The target was a sporulation protein from Bacillota, possibly a single domain of it.

Target sequence: MGGLKDKAELLADRLELPPDALAGAVKLTVNGRRRVLIENHCGIITYEDTVIAVDCGGMKAVIRGDELTLGAMDKQDMLITGRILSIEFE

Starting minibinder: PPRYSIEDYDPNDLEAEREATRRLLELADELERALERGEPPDPDVSEEYFSLFPVVEHFFVEGNSEKSEEEKRRLMKRFRRVLIELQKALRAQ

Computed backbone of the complex, before any changes:
Amino acid sequence: MGGLKDKAELLADRLELPPDALAGAVKLTVNGRRRVLIENHCGIITYEDTVIAVDCGGMKAVIRGDELTLGAMDKQDMLITGRILSIEFE
Amino acid sequence: PPRYSIEDYDPNDLEAEREATRRLLELADELERALERGEPPDPDVSEEYFSLFPVVEHFFVEGNSEKSEEEKRRLMKRFRRVLIELQKALRAQ
Repeated sequence: MGGLKDKAELLADRLELPPDALAGAVKLTVNGRRRVLIENHCGIITYEDTVIAVDCGGMKAVIRGDELTLGAMDKQDMLITGRILSIEFE
Repeated sequence: PPRYSIEDYDPNDLEAEREATRRLLELADELERALERGEPPDPDVSEEYFSLFPVVEHFFVEGNSEKSEEEKRRLMKRFRRVLIELQKALRAQ
């Protein structure tokens, strides 16, 4: 009987573990002012060398800077590199 | 892992830049035709485009391509437009 409660508690802990385990949640990881990793994005809205705007599902992340480029991209994630001056949410 | 990665390329390798750019142009042509006809983009072509786009951009920004700045700017404008339209089409499915 104790084993069943323990297993249920462990499952609940796993279900509440890190926010990146939540389905569809956008996550931004900023490394200094040089890199932004955006996970679970909903697409690029604007793409210029000084501004990249990304749809994040009900909000928009606007990255402004200089020489902004994509270091990597797939359907779900993108890595923005360059000299980042601001990150705003609209 | 992505099919293409920036780390695998010397940005000053002119032959690699020309081949990557030629391939991305072929993919862009195919994707543009599908989008114009209202057809769903081919998943394999789309995945290759997403993967190769950062490599070509890396060549144009960090490398010593023989293309003029005007030509690089014109190509990047086209490639970015295709990238955005492709994402819209895939998400509308």

All structures and binding outcomes described here were computed predictions, not measurements.

The first trial combined I6Q and P54Y. The binder's I6, in a loop, lay against target G71, and P54, in its second helix, rested on target L70 and A72. The binder bearing both mutations was predicted to fall far short of the starting design, which remained the reference, the best design so far. Q6 hydrogen-bonded to the G71 backbone, while Y54 spread across L70 to M73 and bonded to the M73 backbone. However, binder F53 and E57 lost their hold on L70, and V61 left T69. The bulky tyrosine may have displaced its neighbors, though I6Q could have contributed.

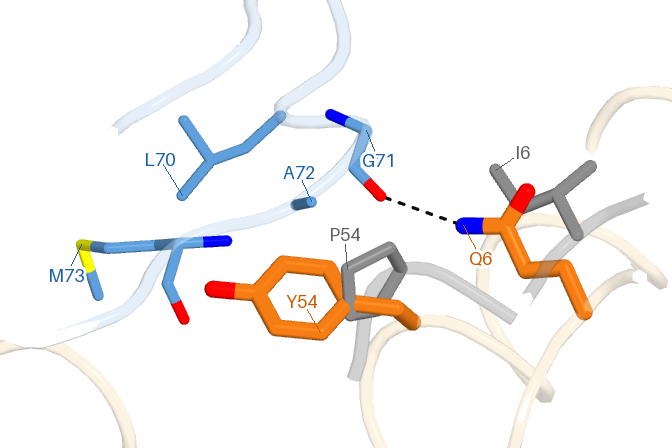
P54Y and I6Q beside target L70, G71, A72 and M73, with old side chains in gray, new ones in orange and target residues in blue. Only one of the repeated predictions is pictured each time, with dashes for its possible hydrogen bonds; the description keeps to bonds found in a majority of the models.

Trial 2 made R80Q and R91H in the binder's third helix. R80 lay on target Y47, while R91 touched C42 and hydrogen-bonded to H41 and the backbone of H41, C42 and K75. Judged against the reference, the pair conferred greatly diminished predicted binding. No reliable bound arrangement emerged. Both replacements gave up arginine's reach and permanent charge, and either loss might have mattered.

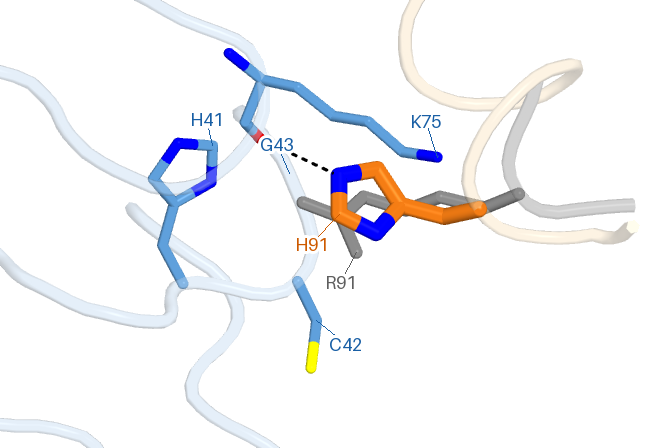
R91H near target H41, C42, G43 and K75.

Trial 3 paired F50M with L83D. Binder F50 contacted target M73 and K75, and L83 sat against Y47 and M73. With these mutations, modelled binding weakened sharply, and the binder's placement became uncertain. Burying a charged aspartate against aromatic and nonpolar side chains is usually costly, making L83D the likelier cause, although this trial could not separate the two.

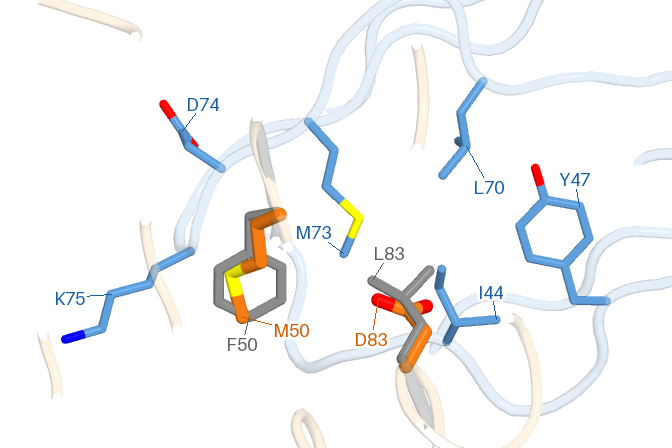
F50M and L83D overlaid on the reference pose, near target I44, Y47, M73 and K75.

Trial 4 introduced F53L and Q87M. The binder's F53 touched target Y47 and L70, while Q87 lay against G43 and M73 and hydrogen-bonded to the I44 backbone. With both installed, the design was predicted to be a far inferior binder, and it had no dependable pose. Methionine resembles glutamine in length but lacks its amide, so a lost backbone hydrogen bond was one plausible explanation.

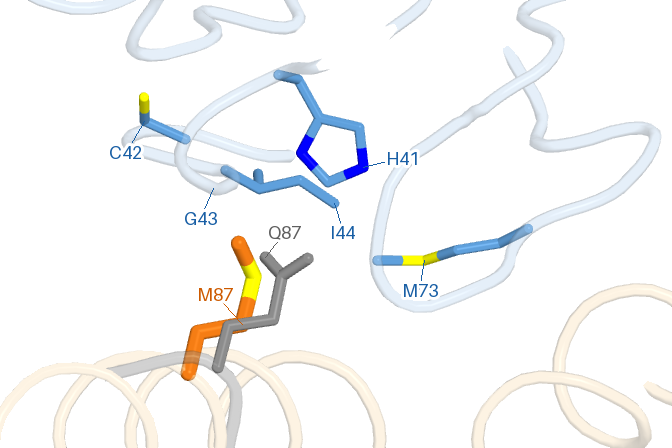
Q87M superimposed on the reference pose, beside target G43, I44 and M73.

Trial 5 put leucine at two binder positions through I6L and F50L, replacing the residues that touched target G71 and target M73 and K75, respectively. The pair was expected to lower affinity greatly, and the complex could not be modelled with confidence. Both positions stayed hydrophobic, which suggested that side-chain shape mattered at one or both.

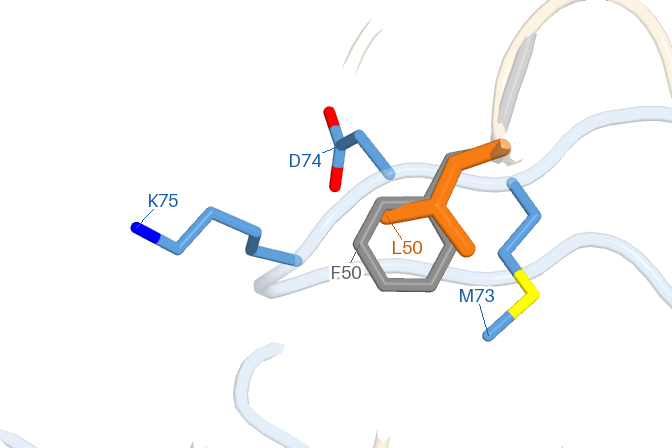
F50L overlaid on the reference pose, next to target M73, D74 and K75.

Trial 6 tested R80V alone, changing a binder arginine that rested on target Y47. The variant's predicted affinity, set against the reference, came out far behind, with no trustworthy pose. This single mutation showed how sensitive position 80 was. Arginine can lay its long chain and flat, charged tip along an aromatic ring, whereas valine is short, neutral and less favorable in a helix.

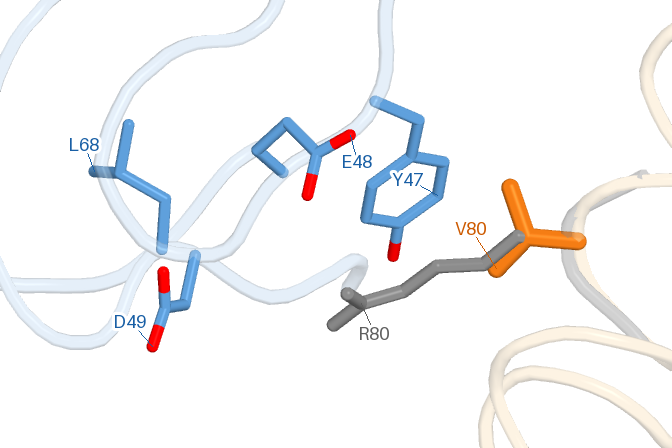
R80V placed on the reference pose, near target Y47, E48, D49 and L68.

Trial 7 combined F53Q and L83I. Both original binder residues touched target Y47, with F53 also reaching L70 and L83 reaching M73. The binder bearing this pair underperformed the reference by a wide margin in the prediction, and its position was unresolved. Glutamine brought a polar group to a largely nonpolar patch, while isoleucine moved a branch closer to the helix backbone. Either could have spoiled the fit.

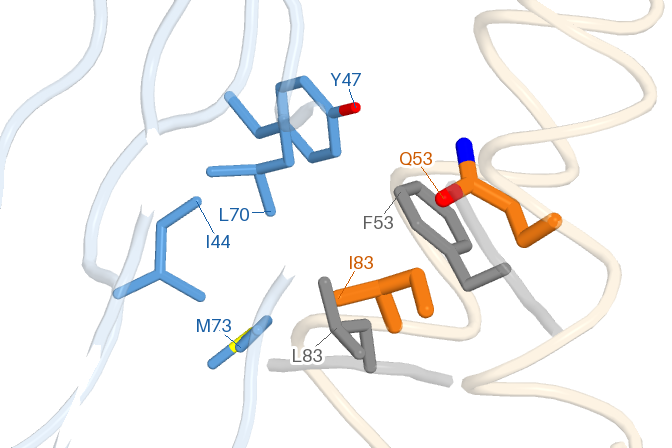
L83I and F53Q with target I44, Y47, L70 and M73.

Trial 8 made R80I and I84L, where the binder had contacted target Y47 and I44, respectively. Relative to the reference, these mutations conferred much poorer computed binding, without a convincing docked structure. Isoleucine is short and branched like valine, so losing R80 could have been enough. The effect of I84L remained unknown.

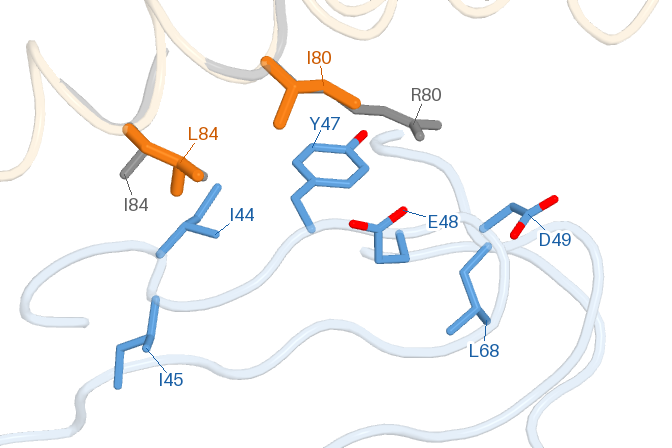
R80I and I84L overlaid on the reference pose, near target I44, I45, Y47 and D49.

Trial 9 tested E57F in the binder's second helix. E57 hydrogen-bonded to target Y47 and the L70 backbone, and also touched T69. With E57F, predicted binding weakened severely, and no clear binding mode remained. Phenylalanine cannot form the glutamate's hydrogen bonds, so it probably left polar target groups unsatisfied while adding bulk.

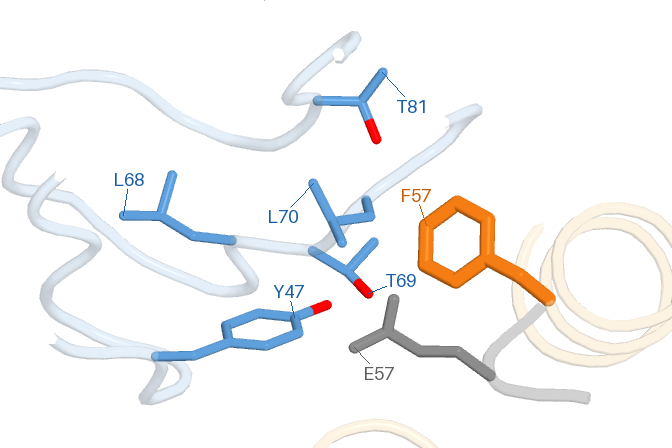
E57F beside target Y47, L68, T69 and L70.

Trial 10 paired R80A with I84E, again altering the binder's contacts with target Y47 and I44. With these installed, the design was modelled as a much weaker binder, whose placement was unreliable. Alanine removed nearly all of the arginine side chain, and glutamate put a charge at a hydrophobic contact. Both were plausible liabilities.

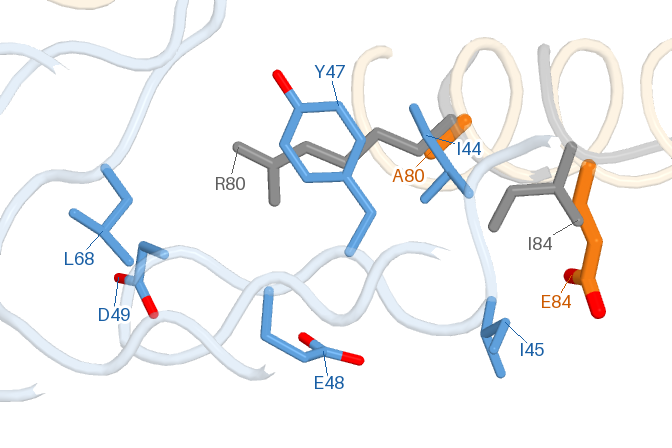
R80A and I84E superimposed on the reference pose, near target I44, I45, Y47 and D49.

Trial 11 introduced R80F and Q87H. Binder R80 lay on target Y47, and Q87 touched G43 and M73 while bonding to the I44 backbone. The mutations were expected to reduce affinity drastically, and they yielded no credible pose. An aromatic ring might have seemed a good partner for Y47, but it lacked arginine's charge and flexibility. Histidine might also have missed the backbone bond, so the cause stayed ambiguous.

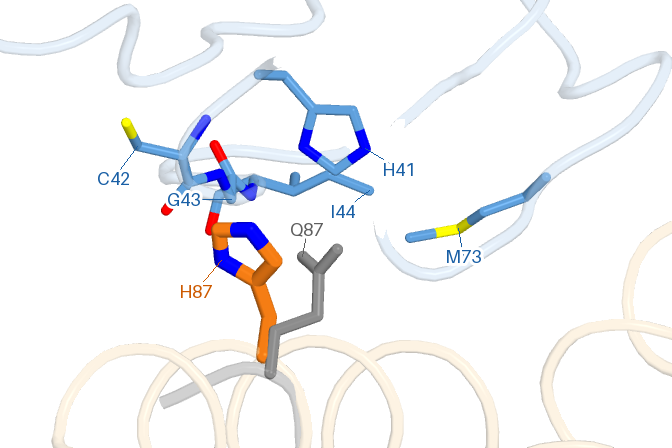
Q87H placed on the reference pose, beside target G43, I44 and M73.

Trial 12 made E47D in the binder's second helix, where E47 had no persistent contact with the target. The computed affinity of this variant came out ahead, and it became the reference. D47 showed no persistent contact in this comparison either, so the contacts did not explain the gain from shortening the side chain while keeping its charge.

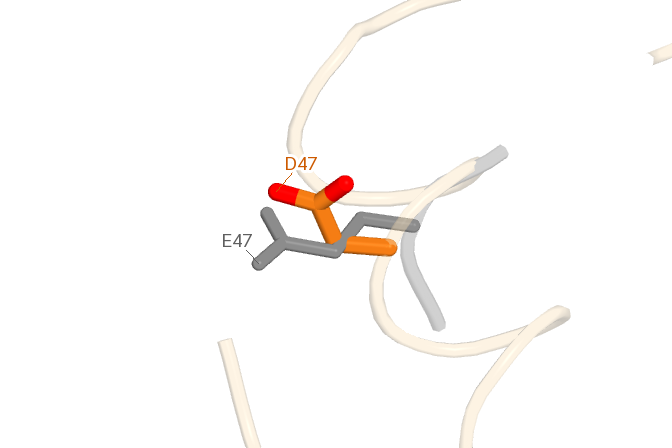
E47D, with no target residue close enough to be drawn.

Trial 13 added K77R to the binder's third helix, where K77 made no stable target contact. The binder bearing K77R was predicted to perform about like the reference, and the mutation was not kept. R77 also stayed unengaged, as might be expected for an exchange of positive residues outside the interface.

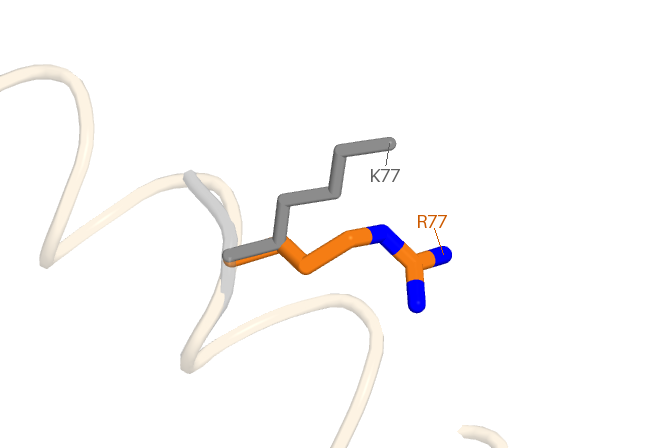
K77R, with no target residue near enough to be shown.

Trial 14 combined A20H and F50M. Binder A20, in the first helix, had no lasting target contact, while F50 in this reference touched target M73, D74 and K75. Judged against the reference, the pair conferred improved predicted binding, and both mutations were carried forward. H20 made no lasting contact, M50 kept the same partners as phenylalanine, and binder Q87 shifted its packing from I44 to M73. Flexible methionine may have suited this surface, but neither mutation could be credited alone. Its acceptance here strengthened the suspicion against L83D in trial 3.

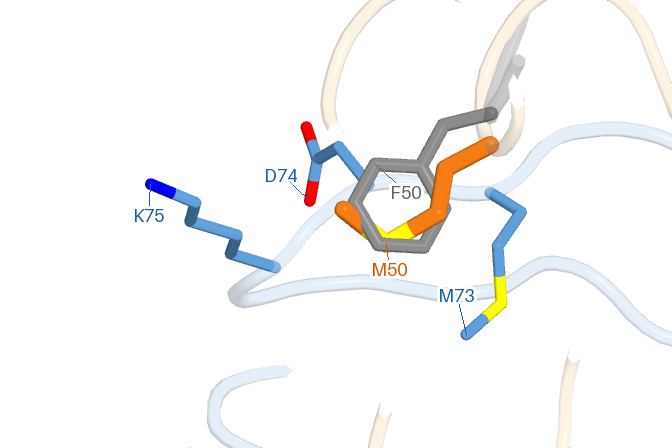
F50M next to target M73, D74 and K75.

Trial 15 made Q87V and R91Y. Binder Q87 touched target G43 and M73 and bonded to the I44 backbone. R91 now lay against C42, bonded to its backbone and formed a salt bridge with D55. With these mutations, modelled binding weakened greatly, no well-defined pose remained, and the reference stood. Valine has no side-chain hydrogen-bonding group and tyrosine has no positive charge, so the pair probably undid the polar attachment to this target loop.

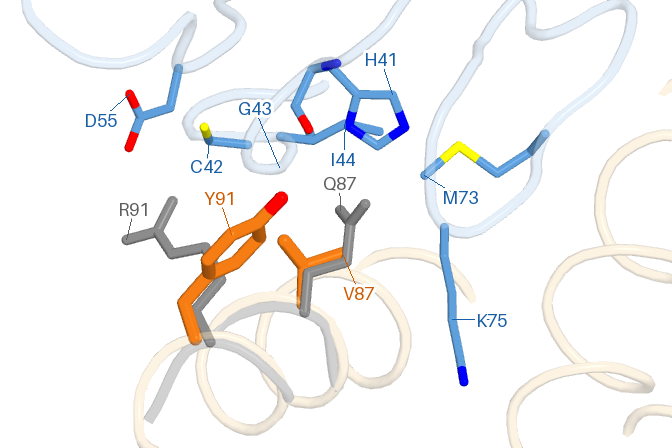
R91Y and Q87V overlaid on the reference pose, near target C42, G43, I44, D55 and M73.

Trial 16 introduced F53L and H58Y in the binder's second helix. F53 contacted target Y47 and L70, whereas H58 had no consistent partner on the target. With both installed, the design was predicted to be a superior binder and became the reference. L53 only grazed Y47, and Y58 remained unengaged. Binder E57 gained packing on Y47 and exchanged its L70 backbone bond and T69 packing for a hydrogen bond to T69. Binder I84 reached I45, and I6 left G71. The smaller leucine may have allowed this resettling, although H58Y could have contributed. The result also pointed toward Q87M as the problem in trial 4.

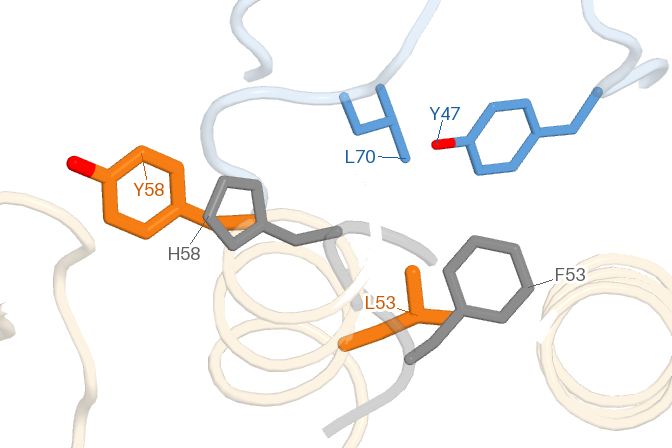
F53L and H58Y, with target Y47 and L70.

That design was the best overall. It carried A20H, E47D, F50M, F53L and H58Y, and its predicted binding was far better than that of the starting design.

Final minibinder: PPRYSIEDYDPNDLEAEREHTRRLLELADELERALERGEPPDPDVSDEYMSLLPVVEYFFVEGNSEKSEEEKRRLMKRFRRVLIELQKALRAQ

Its interface was modelled with confidence, and some contacts differed from those in the individual trials. Binder D47 formed a salt bridge with target K75, a possible but unconfirmed reason for its earlier benefit. R80 paired with target D49 as well as lying on Y47, and both Q87 and R91 bonded to the I44 backbone.

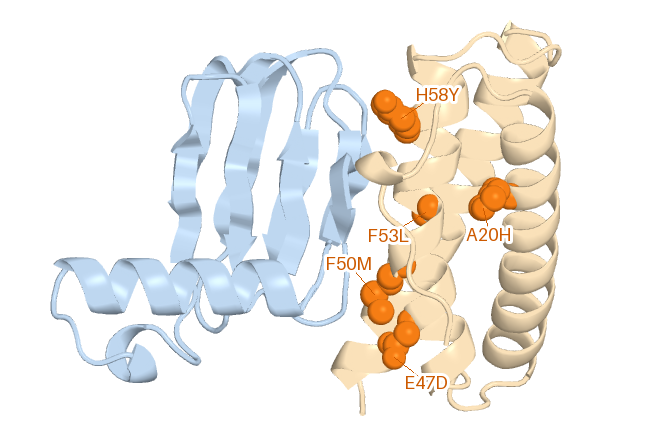
The final complex, with the target in pale blue, the binder in pale orange and side chains that differ from the start as orange spheres.

Taken together, the predictions favored a binder whose second and third helices covered the target's Y47, its T69 to M73 strand and the loop around I44. The clearest preferences, each supported by a single mutation, were for a hydrogen-bonding glutamate at binder position 57, facing Y47 and T69, and a long, positive arginine at 80, facing Y47 and D49. Aspartate was also preferred to glutamate at 47, near target K75.

Evidence from paired mutations was less certain. It favored nonpolar packing by binder M50 against target M73 to K75, compact P54 against L70 to A72, and L83 and I84 around I44, with leucine acceptable at 53. It also favored keeping Q87 and R91 as hydrogen-bond partners for the target backbone. The changes to avoid were replacing E57 or R80 with hydrophobic residues and, more tentatively, putting acids at 83 or 84, adding bulk at 54, or removing the polar groups that reached the target's loop.